The target is a SnoaL-like domain-containing protein from Actinomycetes, and its sequence may cover just one domain: MSEIIEATELAARRLLIDYTRDMAQSDEDPALIVDRTMTDDVVWVTNGTALTRDQLIAHAAPARKNATDGEMLIDELLVDGSRFAARCRLVAEHRKLGRVSMDWILTGEVAEDGRVRRIHQLTRST

The binding site brings together a helical stretch (Q55 to N66), strand residues such as T46, M102 and T123, and loops around N47 and K96.

We start from a 63-residue helical minibinder: MTKEEQERKNREFRLFLEHYFAFYAAEDFEQLIKNWDLSPSQVKVAREVIKEMRKLEEENAKQ

Computed backbone of the complex, before any changes:
Amino acid sequence: MSEIIEATELAARRLLIDYTRDMAQSDEDPALIVDRTMTDDVVWVTNGTALTRDQLIAHAAPARKNATDGEMLIDELLVDGSRFAARCRLVAEHRKLGRVSMDWILTGEVAEDGRVRRIHQLTRST
Amino acid sequence: MTKEEQERKNREFRLFLEHYFAFYAAEDFEQLIKNWDLSPSQVKVAREVIKEMRKLEEENAKQ
């Protein structure tokens, strides 16, 4: 297995599991979480809309307020060079809505420094 | 912009709000729209989404 493929899988798992957990379930500064996970020039598109760095950072407060016991379940992870594709389920307890879940389907690309440079994501509540 | 084109853009924006902000409560959406540079049509869509979120929150609180 090449070093590039191993690095890509690691970066993808850090994004899907660690980033999502830390943004929703830690007290760490969300700007630090974003900056260690993604490049400065990251492109993250969800459901056709590009998210800014400020929007990614701002997501942490409501997630931490409203969601507990969050878990990302990776159903498939495919790696090709510095690119990856994943099919996942994100589940959590929402303080106002009860048990909630989302399907995530995405492709991504990892930069040479190990941070994610590109995400294109479709999500839906289930 | 045609009426049909505006309605399509409103539906796309609604899908974005409904699926990106799944972990937000209605009060968080109210705070959020103050900080975004939304067009009048986007504000209308966001208020409709907030209204539906409040309904779901009230329904869940009963059972």
């Amino acid at each position: 297995m090449s070093e590039i493929i191993e690095a890509t899988e690691l970066a993808a798992r850090r994004l899907l599991i660690d980033y999502t957990r830390d943004m929703a379930q830690s007290d760490e500064d969300p700007a630090l979480i974003v900056d260690r996970t993604m490049t400065d020039d990251v492109v993250w598109v969800t459901n056709g809309t590009a998210l800014t760095r400020d929007q990614l950072i701002a997501h942490a407060a409501p997630a931490r307020k409203n969601a507990t016991d969050g878990e990302m379940l990776i159903d498939e992870l495919l790696v090709d060079g510095s690119r990856f594709a994943a099919r996942c389920r994100l589940v959590a307890e929402h303080r106002k809505l009860g048990r909630v879940s989302m399907d995530w389907i995405l492709t991504g690309e990892v930069a040479e420094d190990g941070r994610v440079r590109r995400i294109h994501q479709l999500t839906r509540s289930t | 912009m045609t009426k049909e084109e505006q309605e399509r853009k409103n539906r796309e924006f609604r899908l974005f709000l409904e699926h990106y902000f799944a972990f937000y409560a209605a009060e968080d959406f109210e705070q959020l729209i103050k900080n975004w540079d939304l067009s009048p049509s986007q504000v209308k869509v966001a208020r409709e989404v907030i209204k539906e979120m409040r309904k779901l929150e009230e329904e869940n609180a009963k059972q």

Each step mutated the baseline, meaning the best design so far. All structures and binding outcomes here were predicted in silico, and none was measured.

The first step was H19W, in the binder's first helix, and variant and baseline were predicted to bind about the same. Histidine had rested against the target's T123 and R124 and hydrogen-bonded to the S125 backbone. Tryptophan kept T123 and traded the rest for T46, L51, M102 and Q121, so broader contact may have offset the lost bond. The baseline kept H19.

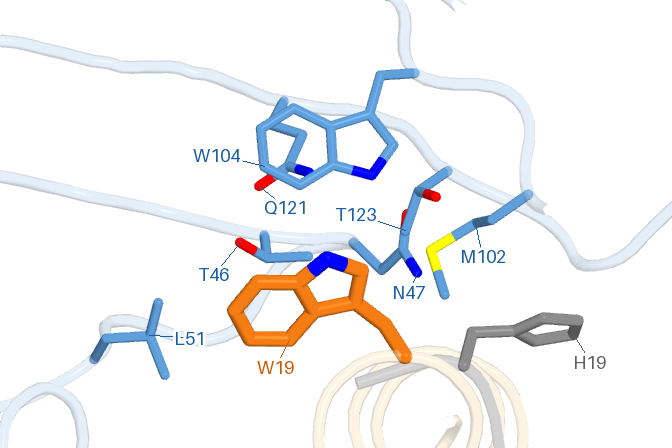
H19W near T46, M102 and T123, with the old side chain in gray, the new one in orange and target residues in blue. Only one of the repeated predictions is pictured each time, with dashes for its possible hydrogen bonds; only those that persist from model to model count as bonds in the text.

Modeling suggested that with D28H, in the second helix, the binder lost affinity. Aspartate had sat against the target's P62, forming a salt bridge with K65 and a hydrogen bond with N66. The variant could not be placed reliably, but histidine lacks the negative charge that complements lysine, a plausible cause.

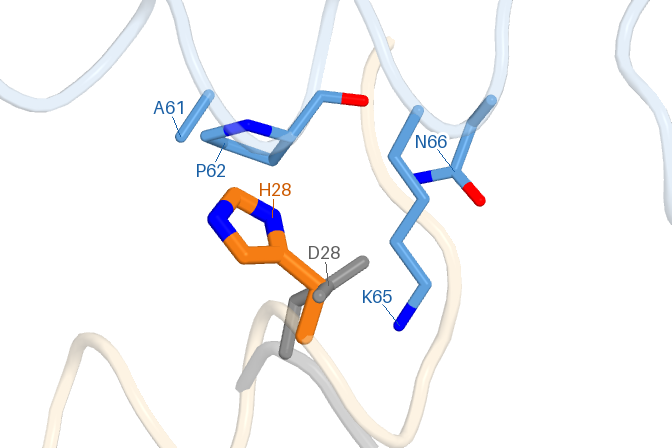
D28H overlaid on the earlier pose, beside target P62, K65 and N66.

Next door, E27L compromised the predicted affinity. The binder's glutamate had formed salt bridges with the target's K65 and R95, which leucine cannot do. That probably explains the drop, though there was no dependable structure to check.

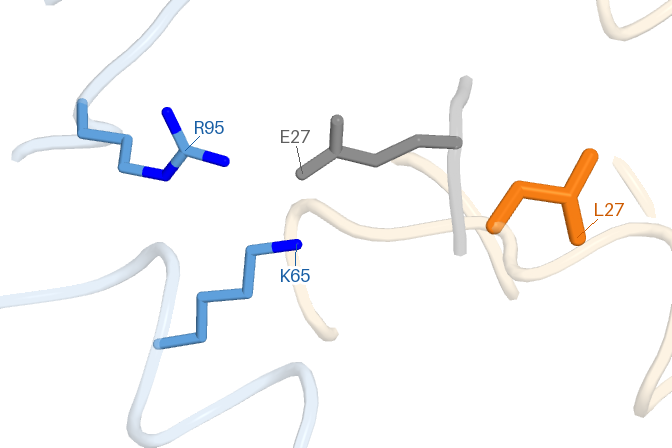
E27L overlaid on the earlier pose, with target K65 and R95.

With L56M, in the third helix, computed binding was about the same. Leucine and methionine both only grazed the target's L97, so this swap of hydrophobic side chains changed little and was not kept.

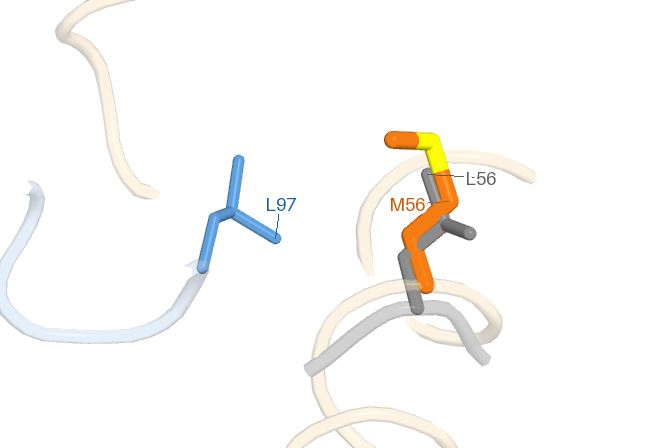
L56M beside target L97.

The next step combined F23W in the first helix, A25V in the following loop and E57Q in the third helix, and the binder roughly retained its modeled affinity. Tryptophan preserved phenylalanine's hydrophobic contacts with the target's A63, A67, L90, A92 and V100, and added H59. Binder positions 25 and 57 stayed against target K96, with glutamine also reaching L97, while binder E27 lost its bridge to K65. Gains and losses may have canceled, and the baseline stood.

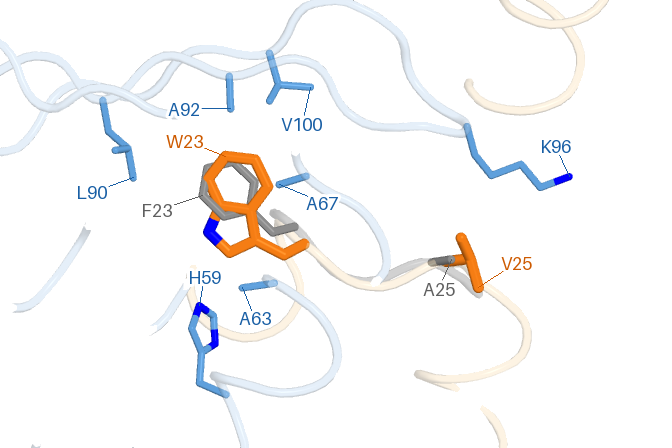
F23W and A25V among target H59, A63, L90, K96 and V100.

N60E, in the third helix, left predicted affinity essentially conserved. Asparagine had donated a hydrogen bond to the backbone of target K96 and leaned on L97. Glutamate lay against both without that bond, suggesting it was dispensable or compensated. N60 stayed.

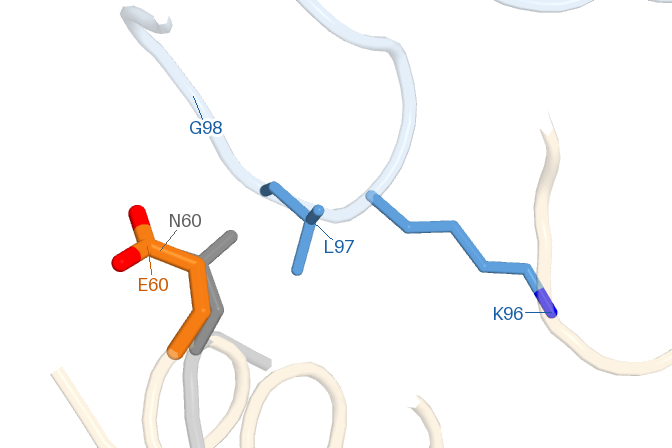
N60E alongside target K96, L97 and G98.

A variant carrying E27W, E57I and N60M was predicted to bind more weakly. Hydrophobic side chains replaced the salt bridges to target K65 and R95 and the polar residues beside K96. Its placement was uncertain, and although the result echoes E27L, no single mutation can take the blame.

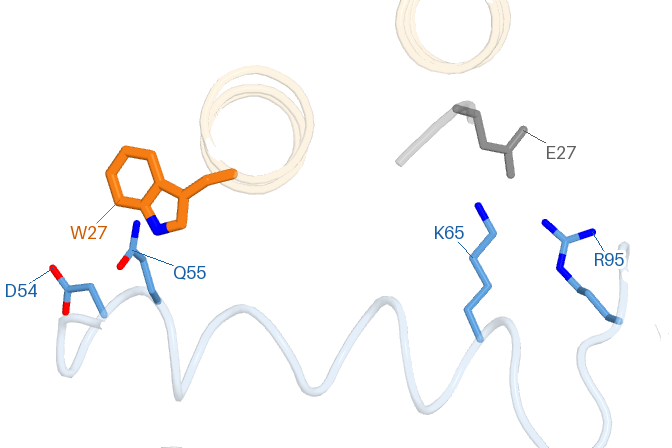
E27W overlaid on the earlier pose, near target Q55, K65 and R95.

With D28A, the binder lost affinity in the model. No trustworthy pose emerged, but alanine has no group to engage the target's K65 or N66. Because it is small, crowding alone is unlikely to explain this position's sensitivity.

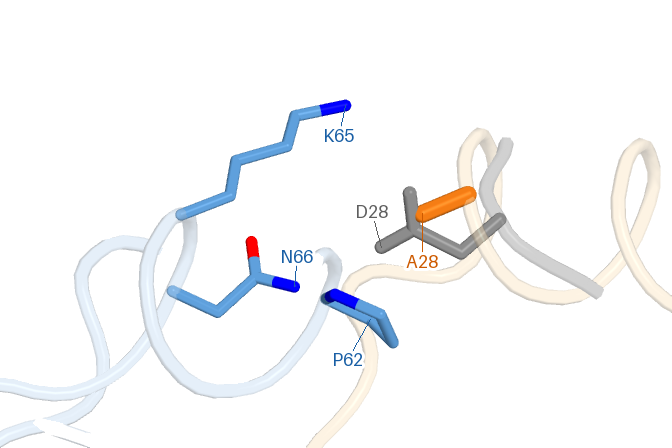
D28A overlaid on the earlier pose, facing target P62, K65 and N66.

D28L reduced the computed affinity too, again without a reliable pose. Leucine has roughly aspartate's branched shape and none of its charge. Taken together, histidine, alanine and leucine suggest that the target's K65 and N66 favor a carboxylate here.

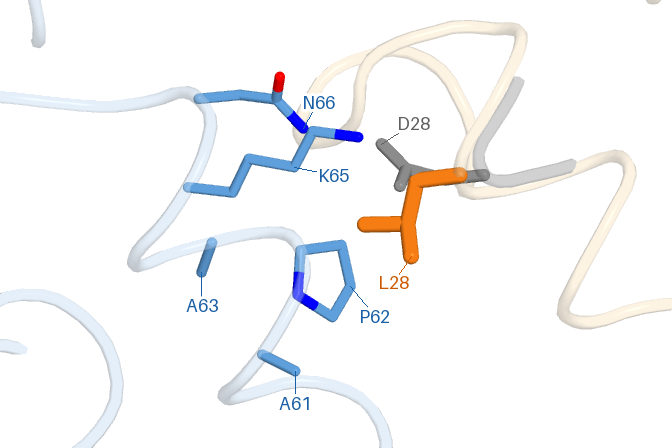
D28L overlaid on the earlier pose, by target P62, A63, K65 and N66.

Then came F16M, in the first helix, and the variant was predicted to bind far more tightly. Phenylalanine had lain against the target's T49 and L51; methionine held both and also reached T46. A flexible chain may follow this surface better than a rigid ring. Elsewhere, binder M53 gained contact with target L97, while binder Y20 let go of L51 and Q55, and F23 of A67. F16M became the baseline.

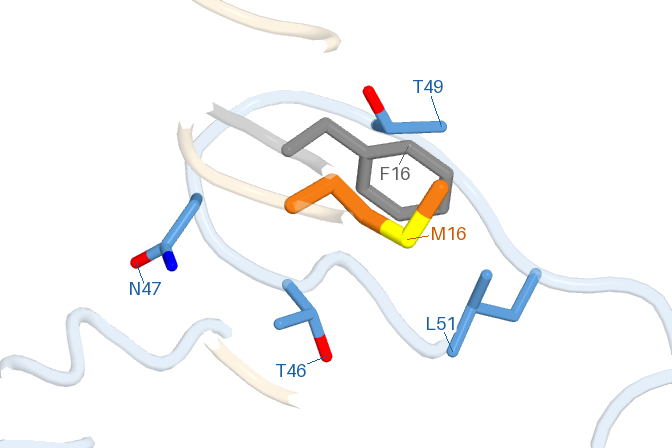
F16M with target T46, N47, T49 and L51.

Modeling indicated that with L15Y, E27D and E57V, the binder lost a great deal of affinity. In the first helix, tyrosine stayed against target N47 but lost leucine's backbone hydrogen bond to it, bonding instead to the T123 backbone. Valine remained beside target K96. The shorter aspartate paired with K96 in place of K65 and R95, hinting that reach matters as well as charge, though that change was not tested alone.

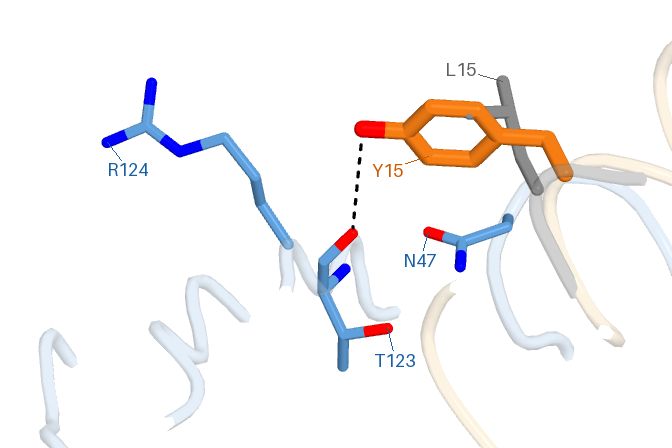
L15Y near target N47, T123 and R124.

Introduced together in the first helix, H19L and F21H severely compromised predicted affinity. In this baseline, H19 touched the target's T46 and W104 and hydrogen-bonded to T123, while F21 only skimmed H94, L97 and S125. Leucine's side chain cannot make that bond, but without a credible pose the cause remains open.

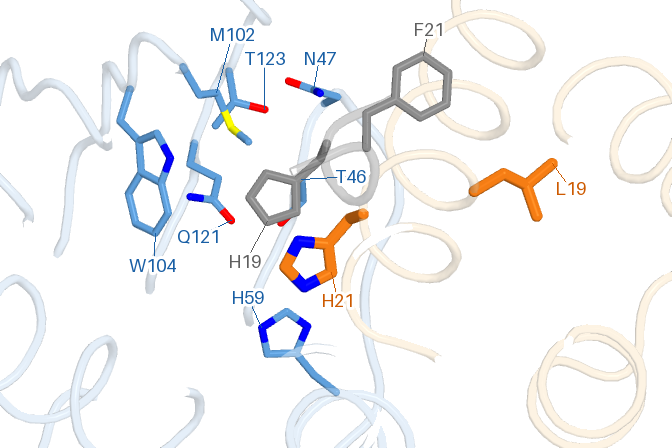
H19L and F21H overlaid on the earlier pose, with target T46, H59, W104 and T123.

The variant with F13W and L15K, both in the first helix, was expected to bind much more weakly. F13 had only brushed target T49, and tryptophan found no consistent partner. Lysine gave up leucine's close contact and backbone bond with target N47. Binder H19 also shifted away from T46 and W104 toward R124 and S125, so this stretch of helix may have been seated less well.

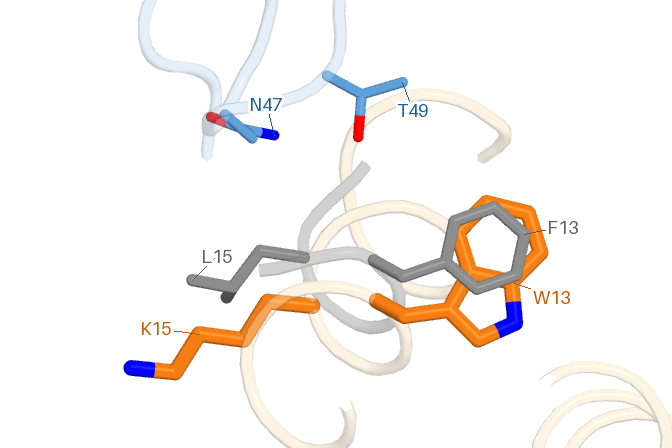
L15K and F13W beside target N47 and T49.

With F21L, A22R and W36Q, the binder lost much of its modeled affinity. Position 21 remained marginal. Arginine, replacing an alanine that scarcely met the target, reached V100 and M102 and hydrogen-bonded to S125. In the loop after the binder's second helix, glutamine exchanged tryptophan's packing against target Q55 for a hydrogen bond. These contacts do not readily explain the loss.

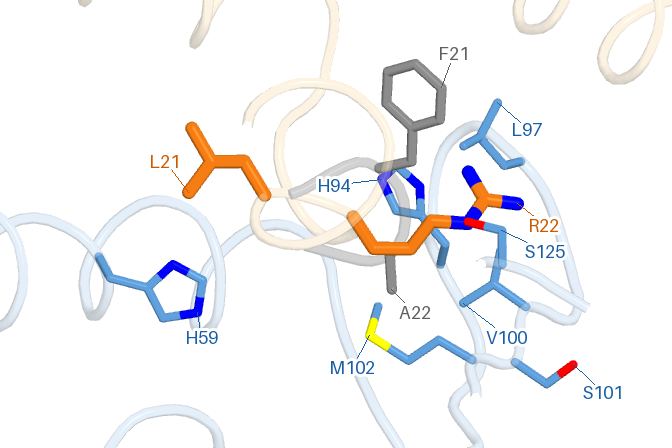
A22R and F21L among target H59, V100, M102 and S125.

The pair H19G and F21I improved the predicted affinity. Glycine gave up histidine's side-chain contacts, I21 made a backbone hydrogen bond with target H94, and binder A22 settled against V100 and M102. Removing bulk may have let the helix sit closer, although neither mutation was isolated. Both joined F16M in the baseline.

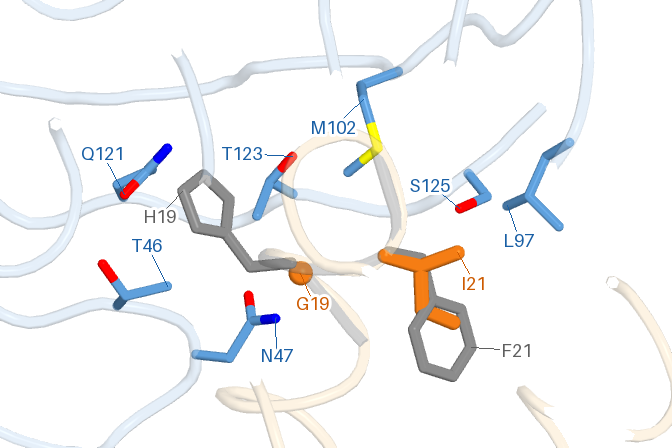
H19G and F21I with target T46, L97, M102 and T123.

Combining L15R, W36L and E57Q gave a variant computed to bind far more weakly. Arginine kept the backbone bond to target N47 but no longer nestled against it. Leucine hardly reached Q55, where tryptophan had covered both Q55 and H59, and glutamine again touched K96 and L97. Binder E12 also lost target G48 and T49, and M16 lost T46. New contacts from binder F23, A25 and E27 apparently did not compensate.

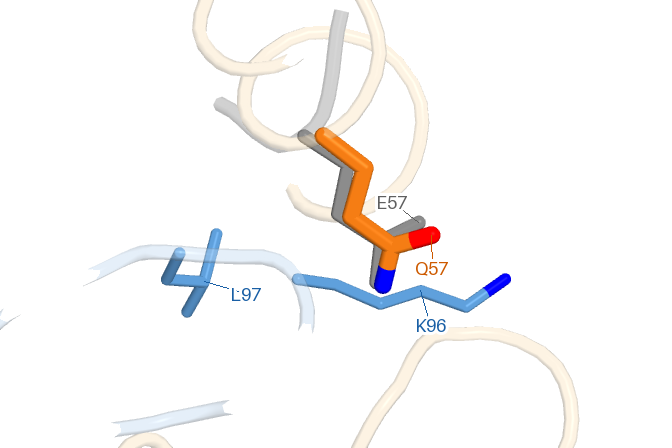
E57Q next to target K96 and L97.

Modeling suggested that with G19N and E27W, the binder lost affinity sharply. The pair put a side chain back near target M102 and T123 and removed the charge facing K65 and R95. Either could have hurt, and the complex was too uncertain to tell.

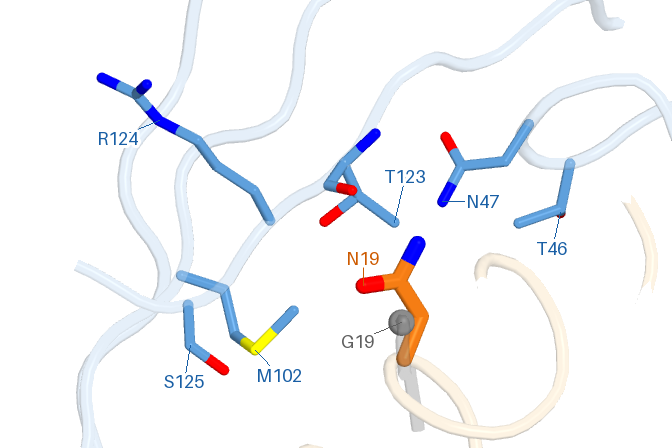
G19N overlaid on the earlier pose, near target N47, M102 and T123.

On its own, G19Y greatly reduced the predicted affinity. Tyrosine reached the target's T46 and H59, and binder F23, A25 and D28 added contacts, but M16 lost T46 and E12 lost G48 and T49. The ring may have displaced the helix. Tryptophan had been tolerated here in the starting design, so the cost of bulk seems to depend on what it replaces and what surrounds it.

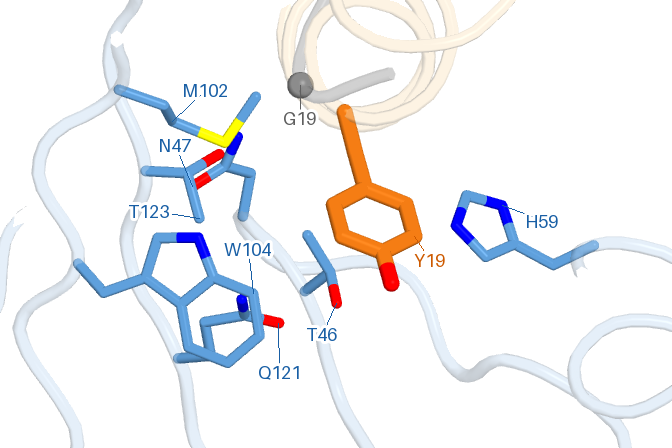
G19Y among target T46, H59, M102 and W104.

A step combining L15S, N35D and M53L produced a variant predicted to bind more tightly. Serine kept the close contact and backbone bond with target N47 and added a hydrogen bond of its own, a natural pairing of hydroxyl and amide. In the third helix, leucine rested on target L97, which methionine had only grazed in this baseline. Position 35, in the second helix, had no lasting target contact either way.

The backbone of binder residues 18, 19 and 22 also gained hydrogen bonds to target S125, while the E12 bond to T49 and the contacts of A22 with V100 and F23 with L90 lapsed. The credit cannot be divided, and all three mutations were carried forward.

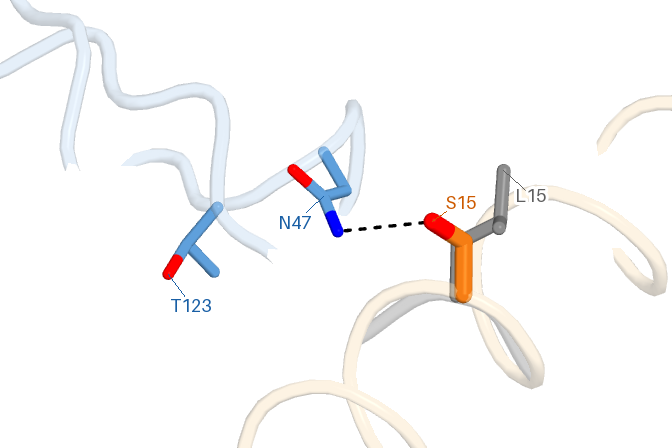
L15S beside target N47 and T123.

That variant was the best overall, with far stronger predicted binding than the start and a confidently modeled interface. It carries L15S, F16M, H19G, F21I, N35D and M53L: MTKEEQERKNREFRSMLEGYIAFYAAEDFEQLIKDWDLSPSQVKVAREVIKELRKLEEENAKQ

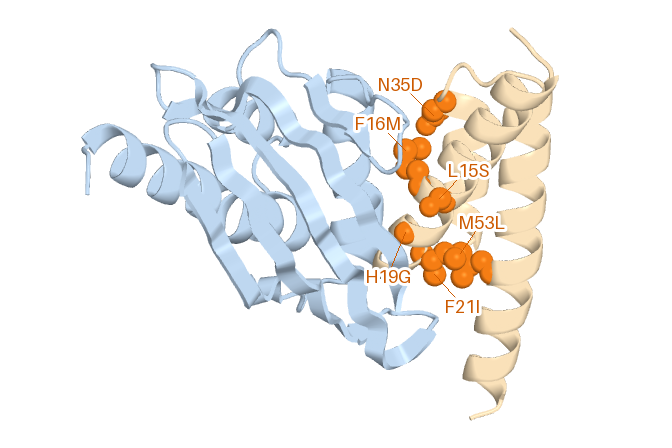
The final complex, with the target in pale blue, the binder in pale orange and side chains that differ from the start as orange spheres.

So what does this target want? Along the binder's first helix, the predictions favor a close fit with modest side chains. Methionine at 16, against target T46, T49 and L51, has the clearest support. Serine at 15 beside target N47, glycine at 19 and alanine at 22 near S125, and isoleucine at 21 complete that surface, though their evidence comes mostly from combined mutations.

The predictions also favor glutamate at 27 and aspartate at 28, facing the target's K65, N66 and R95. The binder's aromatic Y20, F23, Y24 and W36 cover the target helix around H59, although Y20 and Y24 were never varied. L53, E57 and N60 meet the target's K96 and L97, an edge that tolerated L56M and N60E.

The changes to avoid, by these predictions, are removing either negative charge at 27 and 28 and putting a large ring in place of G19. Long or bulky residues at 15, arginine at 22 and replacements for W36 also deserve caution, since they appeared only in combinations predicted to bind much more weakly.